User: The target is a PD-(D/E)XK endonuclease-like domain-containing protein from Actinomycetota.

Target sequence: MEDIATLIVHHLQSDDPLRPWADNLARTLNNASLLGHLEGFVDLIARVPNPDGSWRYVVVDYKTNNLTPTGEVPRVEHYGPENLAKAMGDHHYPLQALLYSVALHRYLRYRIPDYSPQVHLGGIAYLFLRGMAGPEVPQPNPSPWGVFSWRPPVALIEELCGLLHGQQSGRSEVPQ

Starting minibinder sequence: QLSLKLLLYIMAIIAMIADEMPEEKQKVPVELLYKDGDKWKELSAEVDIERTEDGTSFTVKEN

Computed backbone of the complex, before any changes:
Amino acid sequence: MEDIATLIVHHLQSDDPLRPWADNLARTLNNASLLGHLEGFVDLIARVPNPDGSWRYVVVDYKTNNLTPTGEVPRVEHYGPENLAKAMGDHHYPLQALLYSVALHRYLRYRIPDYSPQVHLGGIAYLFLRGMAGPEVPQPNPSPWGVFSWRPPVALIEELCGLLHGQQSGRSEVPQ
Amino acid sequence: QLSLKLLLYIMAIIAMIADEMPEEKQKVPVELLYKDGDKWKELSAEVDIERTEDGTSFTVKEN
Repeated sequence: MEDIATLIVHHLQSDDPLRPWADNLARTLNNASLLGHLEGFVDLIARVPNPDGSWRYVVVDYKTNNLTPTGEVPRVEHYGPENLAKAMGDHHYPLQALLYSVALHRYLRYRIPDYSPQVHLGGIAYLFLRGMAGPEVPQPNPSPWGVFSWRPPVALIEELCGLLHGQQSGRSEVPQ
Repeated sequence: QLSLKLLLYIMAIIAMIADEMPEEKQKVPVELLYKDGDKWKELSAEVDIERTEDGTSFTVKEN
């Protein structure tokens, strides 16, 4: 079970926004606690095009977290990329994202005859609703306000899928 | 007619991929599979992306 934290650290690039979270993972959670964070319900899957015209599938989940510091007026920059990455780590949401990715991987492998995870796995989008702007607000480049997206390495998803074999029953639900 | 929740999901997805779609005008298909109560539902939409000197606009049309 200590393999989960080690596996995550092994696969993440040094410049991944979640790297600081991954580096501290073994110190902040034991393996039993890590398994407790591997739960959730997939409520929405989107299919959107890749630049080359093929399809990718993205799991979308929303969060109602208030990231405004106590006593301050809410501002959209409280939901900028650094603050979102910290919130993701503080709540261990990347563990949930990996579970969603494994569930989607298993589903698509079964459904799509020419399945290629490098092509078809589009990652996870977390929508921090309190930081999202309406359609009339210009979206900043490269990251929109309130949206944290993460595309976990395919090798990590595949290895986690193997480790979690027999443990996945009933924790994640995708369309049948 | 799109619910507010579904519209926000579509806007978030389009905002996430907008940098990969640099053309002045393009139509991006989006298909959603979402859970409503005990049932899975499907929605098809098309998003028109138009880039102008004043900014980028997104128009969502349910198919």

All structures and binding effects here are inferred by computation, not observed.

Is this binder improved by phenylalanine in place of Leu33 and glutamate in place of Asp36?

Model: It appears so; predicted binding improves, and this design becomes the reference. Both edits lie in the binder's first strand. Phe33 keeps leucine's backbone hydrogen bond to target Ile45 and its contact with target Pro175, while position 36 has no lasting contact either way. An aromatic ring may suit the proline better, though this trial cannot separate the edits.

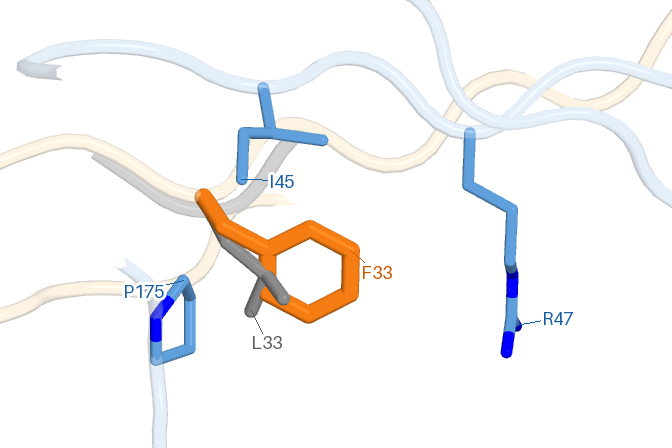
Phenylalanine in place of Leu33 near target Ile45, Arg47 and Pro175, with the old side chain gray, the new one orange and target residues blue. In every panel, a dashed line is a polar contact in that particular model; the text follows the consensus of the predictions, so the two can differ.

User: Are tyrosine in place of Val30 and phenylalanine in place of Lys35 likely to make the binder stickier?

Model: No, it is predicted to be far less sticky. In the first strand, Tyr30 keeps valine's contact with target Val48 and reaches target Pro49, which binder Pro29 no longer touches. Phe35 retains the backbone bond to target Asp43 but cannot form lysine's salt bridge with target Glu173. Crowding, the lost charge or both could be responsible.

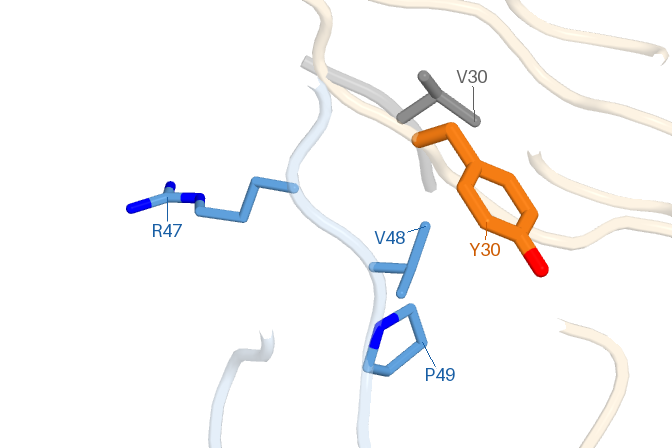
Tyrosine in place of Val30, beside target Arg47, Val48 and Pro49.

User: Do isoleucine in place of Ala12 and threonine in place of Met16 weaken or strengthen binding?

Model: Neither; predicted binding is about steady, and the reference stays. In the helix, Ala12 only grazes target Leu127, Met132 and Val147, and Ile12 finds no lasting partner. Thr16 gives up methionine's contact with target Ser149 and just brushes target Pro144. The original contacts may contribute little.

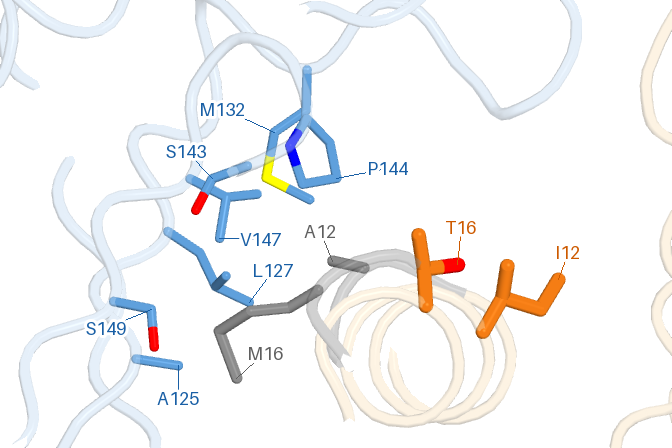
Threonine in place of Met16 and isoleucine in place of Ala12, near target Leu127, Met132, Pro144 and Ser149.

User: What would you expect from methionine in place of Leu8 and leucine in place of Ile17?

Model: Expect weaker binding, likely. Both helix positions actually gain contact: Met8 rests against target Met132, which leucine only skims, and Leu17 adds target Arg56 to isoleucine's contact with target Val48. These contacts don't explain the decline.

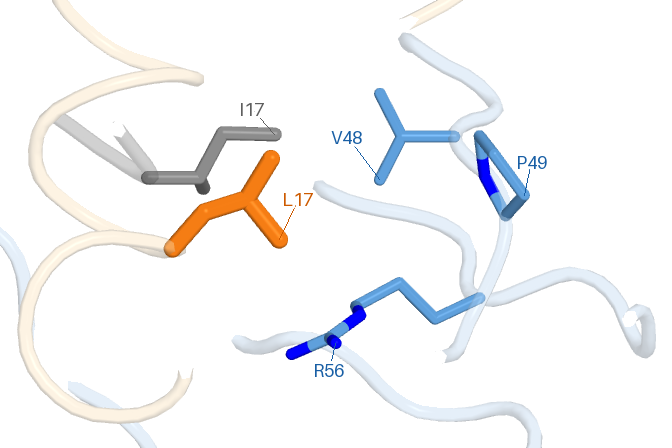
Leucine in place of Ile17, beside target Val48, Pro49 and Arg56.

User: Do proline in place of Leu32 and tyrosine in place of Phe33 reduce the binder's hold on the target?

Model: Yes, the modelled hold is greatly reduced. Leu32 sits against target Ala46, whereas Pro32 makes only faint contacts there. Proline also lacks a backbone amide hydrogen and fits strands poorly, so it may distort the edge that pairs with the target. Tyr33 keeps the bond to target Ile45 but loses target Pro175.

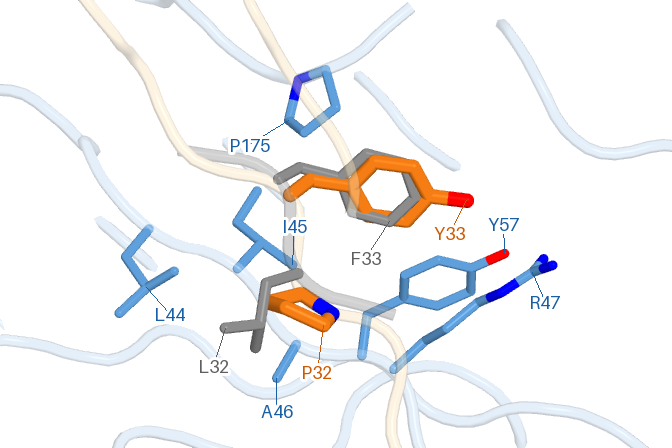
Tyrosine in place of Phe33 and proline in place of Leu32, near target Leu44, Ile45, Ala46 and Pro175.

User: Should I prioritize histidine in place of Tyr9 and leucine in place of Ala15?

Model: There is no particular reason to; predicted binding is about the same. On the helix, Tyr9 touches target Leu44, Tyr62 and Leu127, while the smaller His9 touches target Leu44 and Val60. Leu15 reaches target Gln139, Pro144 and Val147, where alanine has no steady contact. A loss and a gain may cancel.

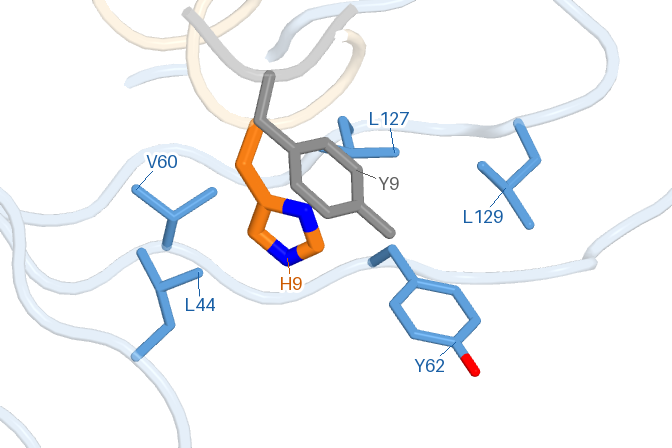
Histidine in place of Tyr9, among target Leu44, Val60, Tyr62 and Leu127.

User: Is the binder improved by leucine in place of Ala15 together with phenylalanine in place of Val28?

Model: It appears not; predicted binding worsens. Leu15 again reaches target Gln139 and Pro144. In the first strand, Phe28 touches only target Pro49, as valine does. Since Leu15 is tolerated in the previous trial, suspicion falls on the bulky ring, although that is not an isolated test.

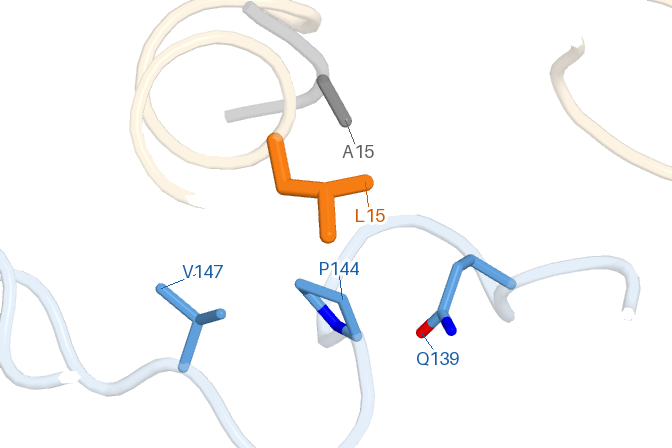
Leucine in place of Ala15, near target Gln139, Pro144 and Val147.

User: Are alanine in place of Leu8 and isoleucine in place of Met21 likely to make the binder stickier?

Model: No, likely less sticky. Ala8 grazes target Leu127 and Met132, much as leucine grazes the latter. In the loop after the helix, Ile21 loses methionine's light touch on target Pro49. The binder also shifts on the target, so these residues may help position the helix despite touching the target so little.

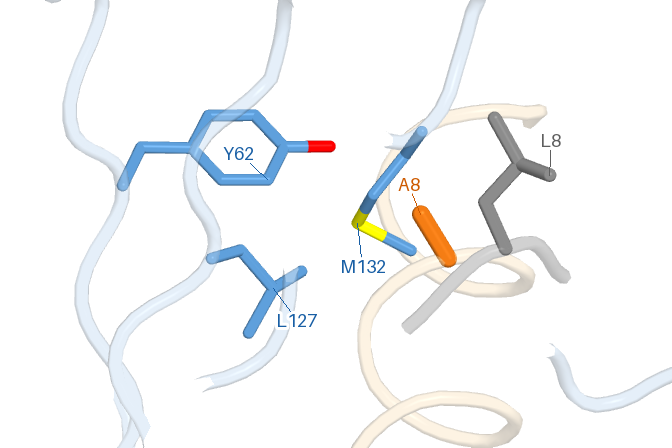
Alanine in place of Leu8, near target Tyr62, Leu127 and Met132.

User: Do leucine in place of Met21 and isoleucine in place of Leu32 weaken or strengthen binding?

Model: They weaken it, in the prediction. Leu21 also loses the faint contact with target Pro49, and Ile32 lies against target Leu44 instead of Ala46. Both edits preserve hydrophobic character, so side-chain shape may matter at one or both positions.

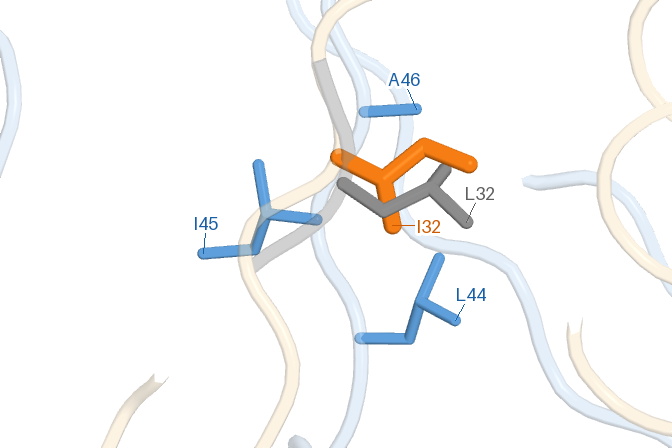
Isoleucine in place of Leu32, beside target Leu44, Ile45 and Ala46.

User: What would you expect from tyrosine in place of Pro29 and histidine in place of Lys35?

Model: Expect much weaker binding, probably. In the first strand, Pro29 nestles against target Pro49 and Trp55, while Tyr29 keeps only the tryptophan. His35 preserves the backbone bond to target Asp43 but loses the salt bridge to target Glu173. Contacts are thus lost toward both ends of the strand, which may loosen it.

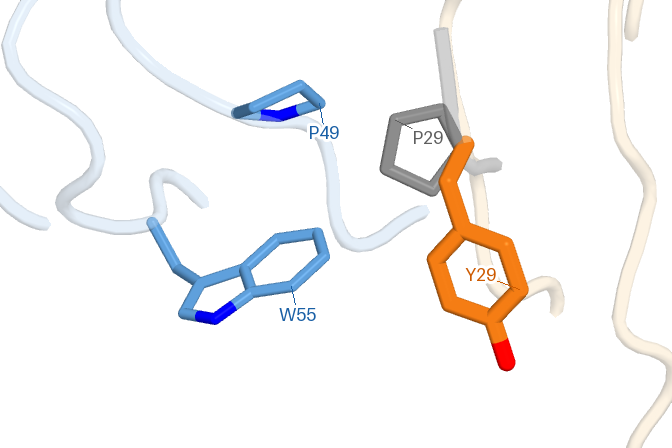
Tyrosine in place of Pro29, beside target Pro49 and Trp55.

User: Do tyrosine in place of Ala12 and isoleucine in place of Lys35 reduce the binder's hold?

Model: No, the computed hold is about the same. Tyr12 exchanges alanine's faint contacts for one with target Gln139. Ile35 loses the salt bridge but keeps the backbone bond to target Asp43 and leans against that residue. The bridge therefore seems dispensable in this pairing, perhaps because isoleucine favors strands or Tyr12 compensates.

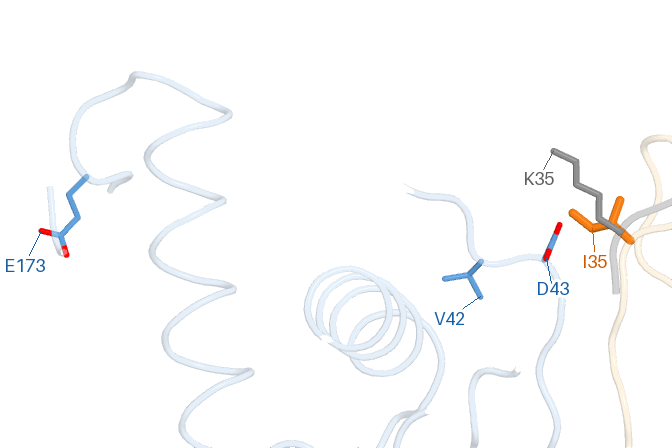
Isoleucine in place of Lys35, near target Val42, Asp43 and Glu173.

User: Should I prioritize leucine in place of Tyr9 and tyrosine in place of Leu32?

Model: No, deprioritize them; predicted binding falls. Leu9 touches target Met132 instead of Leu44, Tyr62 and Leu127. Tyr32 spreads beyond target Ala46 to Leu44, Ile45 and Val60, while binder Tyr34 loses target Leu44. The larger ring may displace its neighbors from this hydrophobic patch, though either edit could carry the cost.

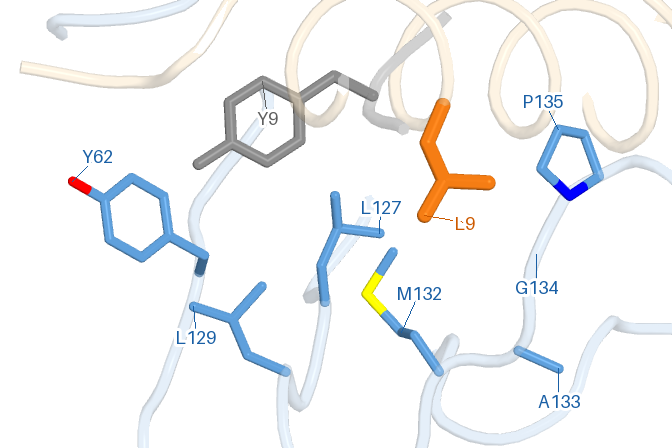
Leucine in place of Tyr9, near target Tyr62, Leu127 and Met132.

User: Is the binder improved by tyrosine in place of both Met21 and Phe33?

Model: It appears not; modelled binding worsens. Tyr21 turns methionine's faint contact into a hydrogen bond with the backbone of target Pro49. Tyr33 stays bonded to target Ile45 but again loses target Pro175. That repeated loss suggests the added hydroxyl fits poorly, although position 21 may also contribute.

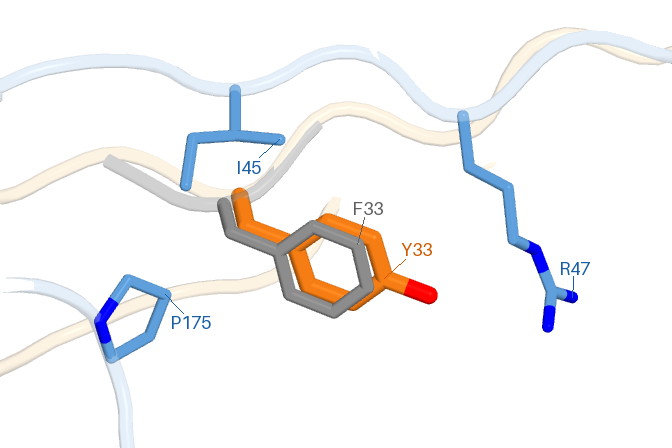
Tyrosine in place of Phe33, near target Ile45, Arg47 and Pro175.

User: Are methionine in place of Leu8 and glutamate in place of Pro29 likely to make the binder stickier?

Model: No, likely less sticky. Met8 makes fuller contact than leucine, with target Leu129 and Met132, but Glu29 only skims target Arg47, Pro49 and Trp55. A flexible, charged side chain probably suits the latter two rings less well than proline. Met8 also appears in an earlier weaker design, so neither edit is cleared.

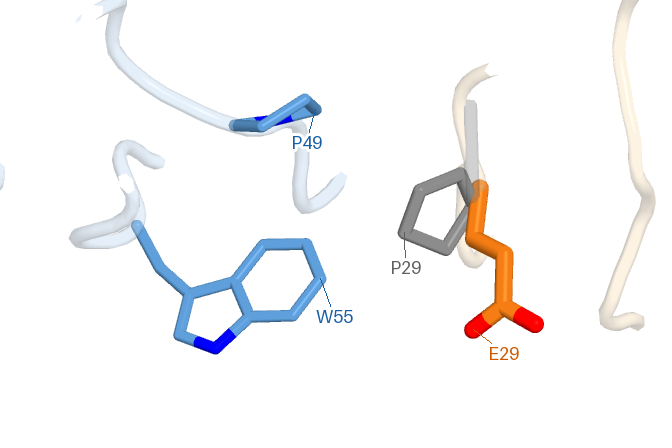
Glutamate in place of Pro29, beside target Pro49 and Trp55.

User: Do tryptophan in place of Val28 and tyrosine in place of Lys35 weaken or strengthen binding?

Model: They are predicted to weaken it. For all its size, Trp28 still touches only target Pro49. Tyr35 keeps the backbone bond to target Asp43 and loses the bridge to target Glu173. Aromatic rings at either position have so far appeared only in weaker designs, always alongside another edit.

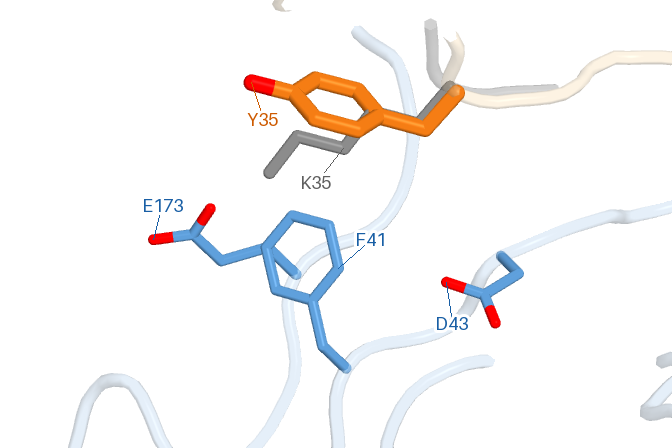
Tyrosine in place of Lys35, near target Phe41, Asp43 and Glu173.

User: What would you expect from leucine in place of Ile13 and leucine in place of Glu31?

Model: Expect roughly unchanged binding, though the binder shifts. On the helix, Leu13 adds target Val58 to isoleucine's contacts with target Ala46 and Val60. In the strand, Leu31 loses the salt bridge to target Arg47 but still lies against it and bonds to its backbone. Strand pairing may matter more here than charge, or Leu13 may offset the loss.

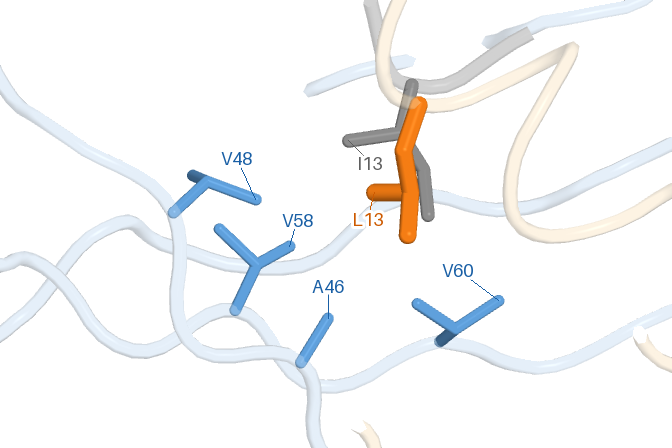
Leucine in place of Ile13, among target Ala46, Val48, Val58 and Val60.

User: Do leucine in place of Phe33 and threonine in place of Glu46 reduce the binder's hold?

Model: Yes, the predicted hold is reduced. Leu33 keeps the same target partners, Ile45 and Pro175, and position 46, in the binder's second strand, has no steady contact either way. The contacts offer no explanation, but together with the first trial this points toward phenylalanine at 33, without isolating it.

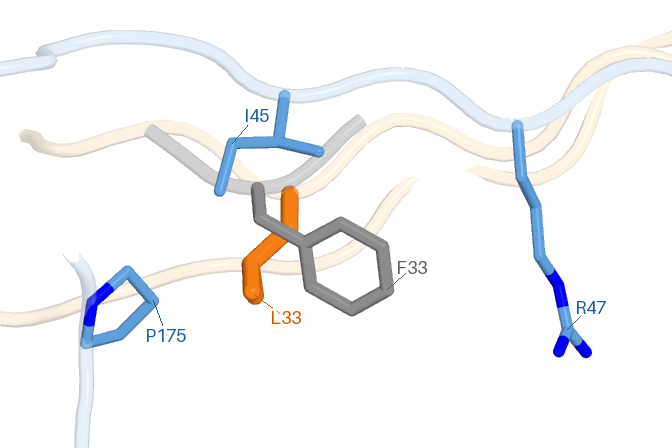
Leucine in place of Phe33, near target Ile45, Arg47 and Pro175.

User: Should I prioritize valine in place of Met16 and tryptophan in place of Phe58?

Model: Yes, prioritize them; predicted binding rises, and this becomes the reference. Val16 trades methionine's contact with target Ser149 for one with target Pro144. In the third strand, Trp58 reaches target Gln139, where phenylalanine has no lasting contact. Binder Ile10 also gains target Val60, while binder Tyr34 loses target Leu44. The pair may seat the binder better against the target's Gln139 to Pro144 loop, but neither edit can be credited alone.

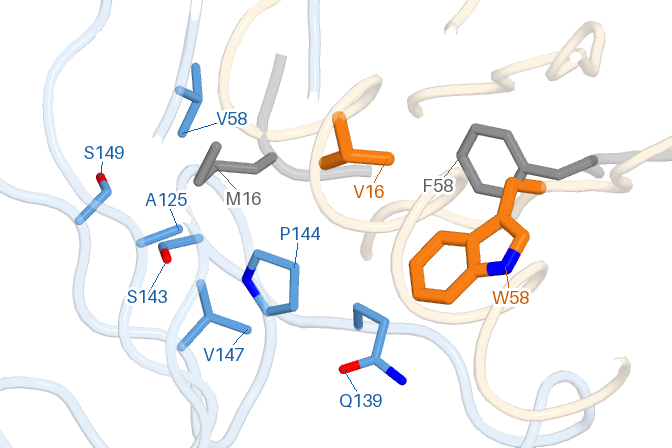
Valine in place of Met16 and tryptophan in place of Phe58, near target Gln139, Pro144, Val147 and Ser149.

User: Which design is best overall?

Model: That latest reference, which carries Val16, Phe33, Glu36 and Trp58. It is predicted to bind far better than the start, with a confidently modelled interface.

Final sequence: QLSLKLLLYIMAIIAVIADEMPEEKQKVPVELFYKEGDKWKELSAEVDIERTEDGTSWTVKEN

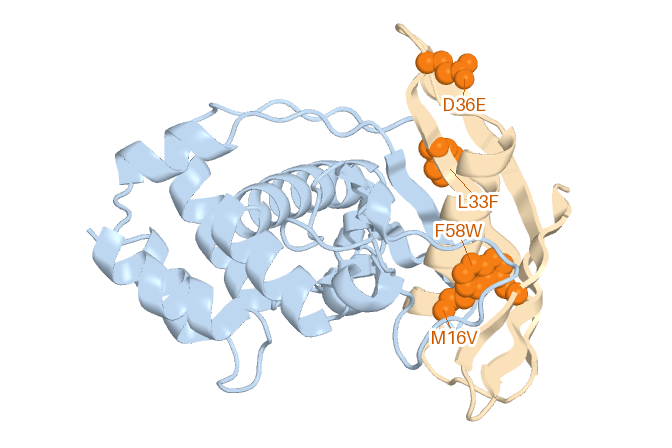
The whole final complex, with the target pale blue, the binder pale orange and side chains that differ from the start as orange spheres.

User: What does this target want from a binder?

Model: The predictions favor a strand paired with the target's edge, with binder Glu31, Phe33 and Lys35 bonded to the backbones of target Arg47, Ile45 and Asp43. Along it, they favor compact Pro29 and Val30 by target Pro49 and Val48, leucine at 32 over target Leu44 and Ala46, and the aromatic rings of Phe33 and Trp40 against target Pro175. Binder Glu31 and Lys35 also form salt bridges, though each is lost in one design without a net predicted cost.

The predictions also favor a hydrophobic helix face, whose partners in the final model differ from those at the start. Binder Ile10 and Ile14 cover the target patch of Ala46, Val58, Val60 and Leu127, while binder Ile13, Val16 and Ile17 meet target Pro144 and Val147. Binder Tyr9 lies against target Met132, and binder Glu20 pairs with target Arg56 and Arg151. Binder Thr52, Thr56 and Trp58 engage the target loop at Gln139 and Asn141 through hydrogen bonds and aromatic contact.

Because the edits come in pairs, the cautions are tentative. The predictions disfavor aromatic rings at binder positions 28, 30 and 35, tyrosine at 33, and replacing Leu8, Met21, Pro29 or Leu32, especially with a proline at 32 in the middle of the paired strand.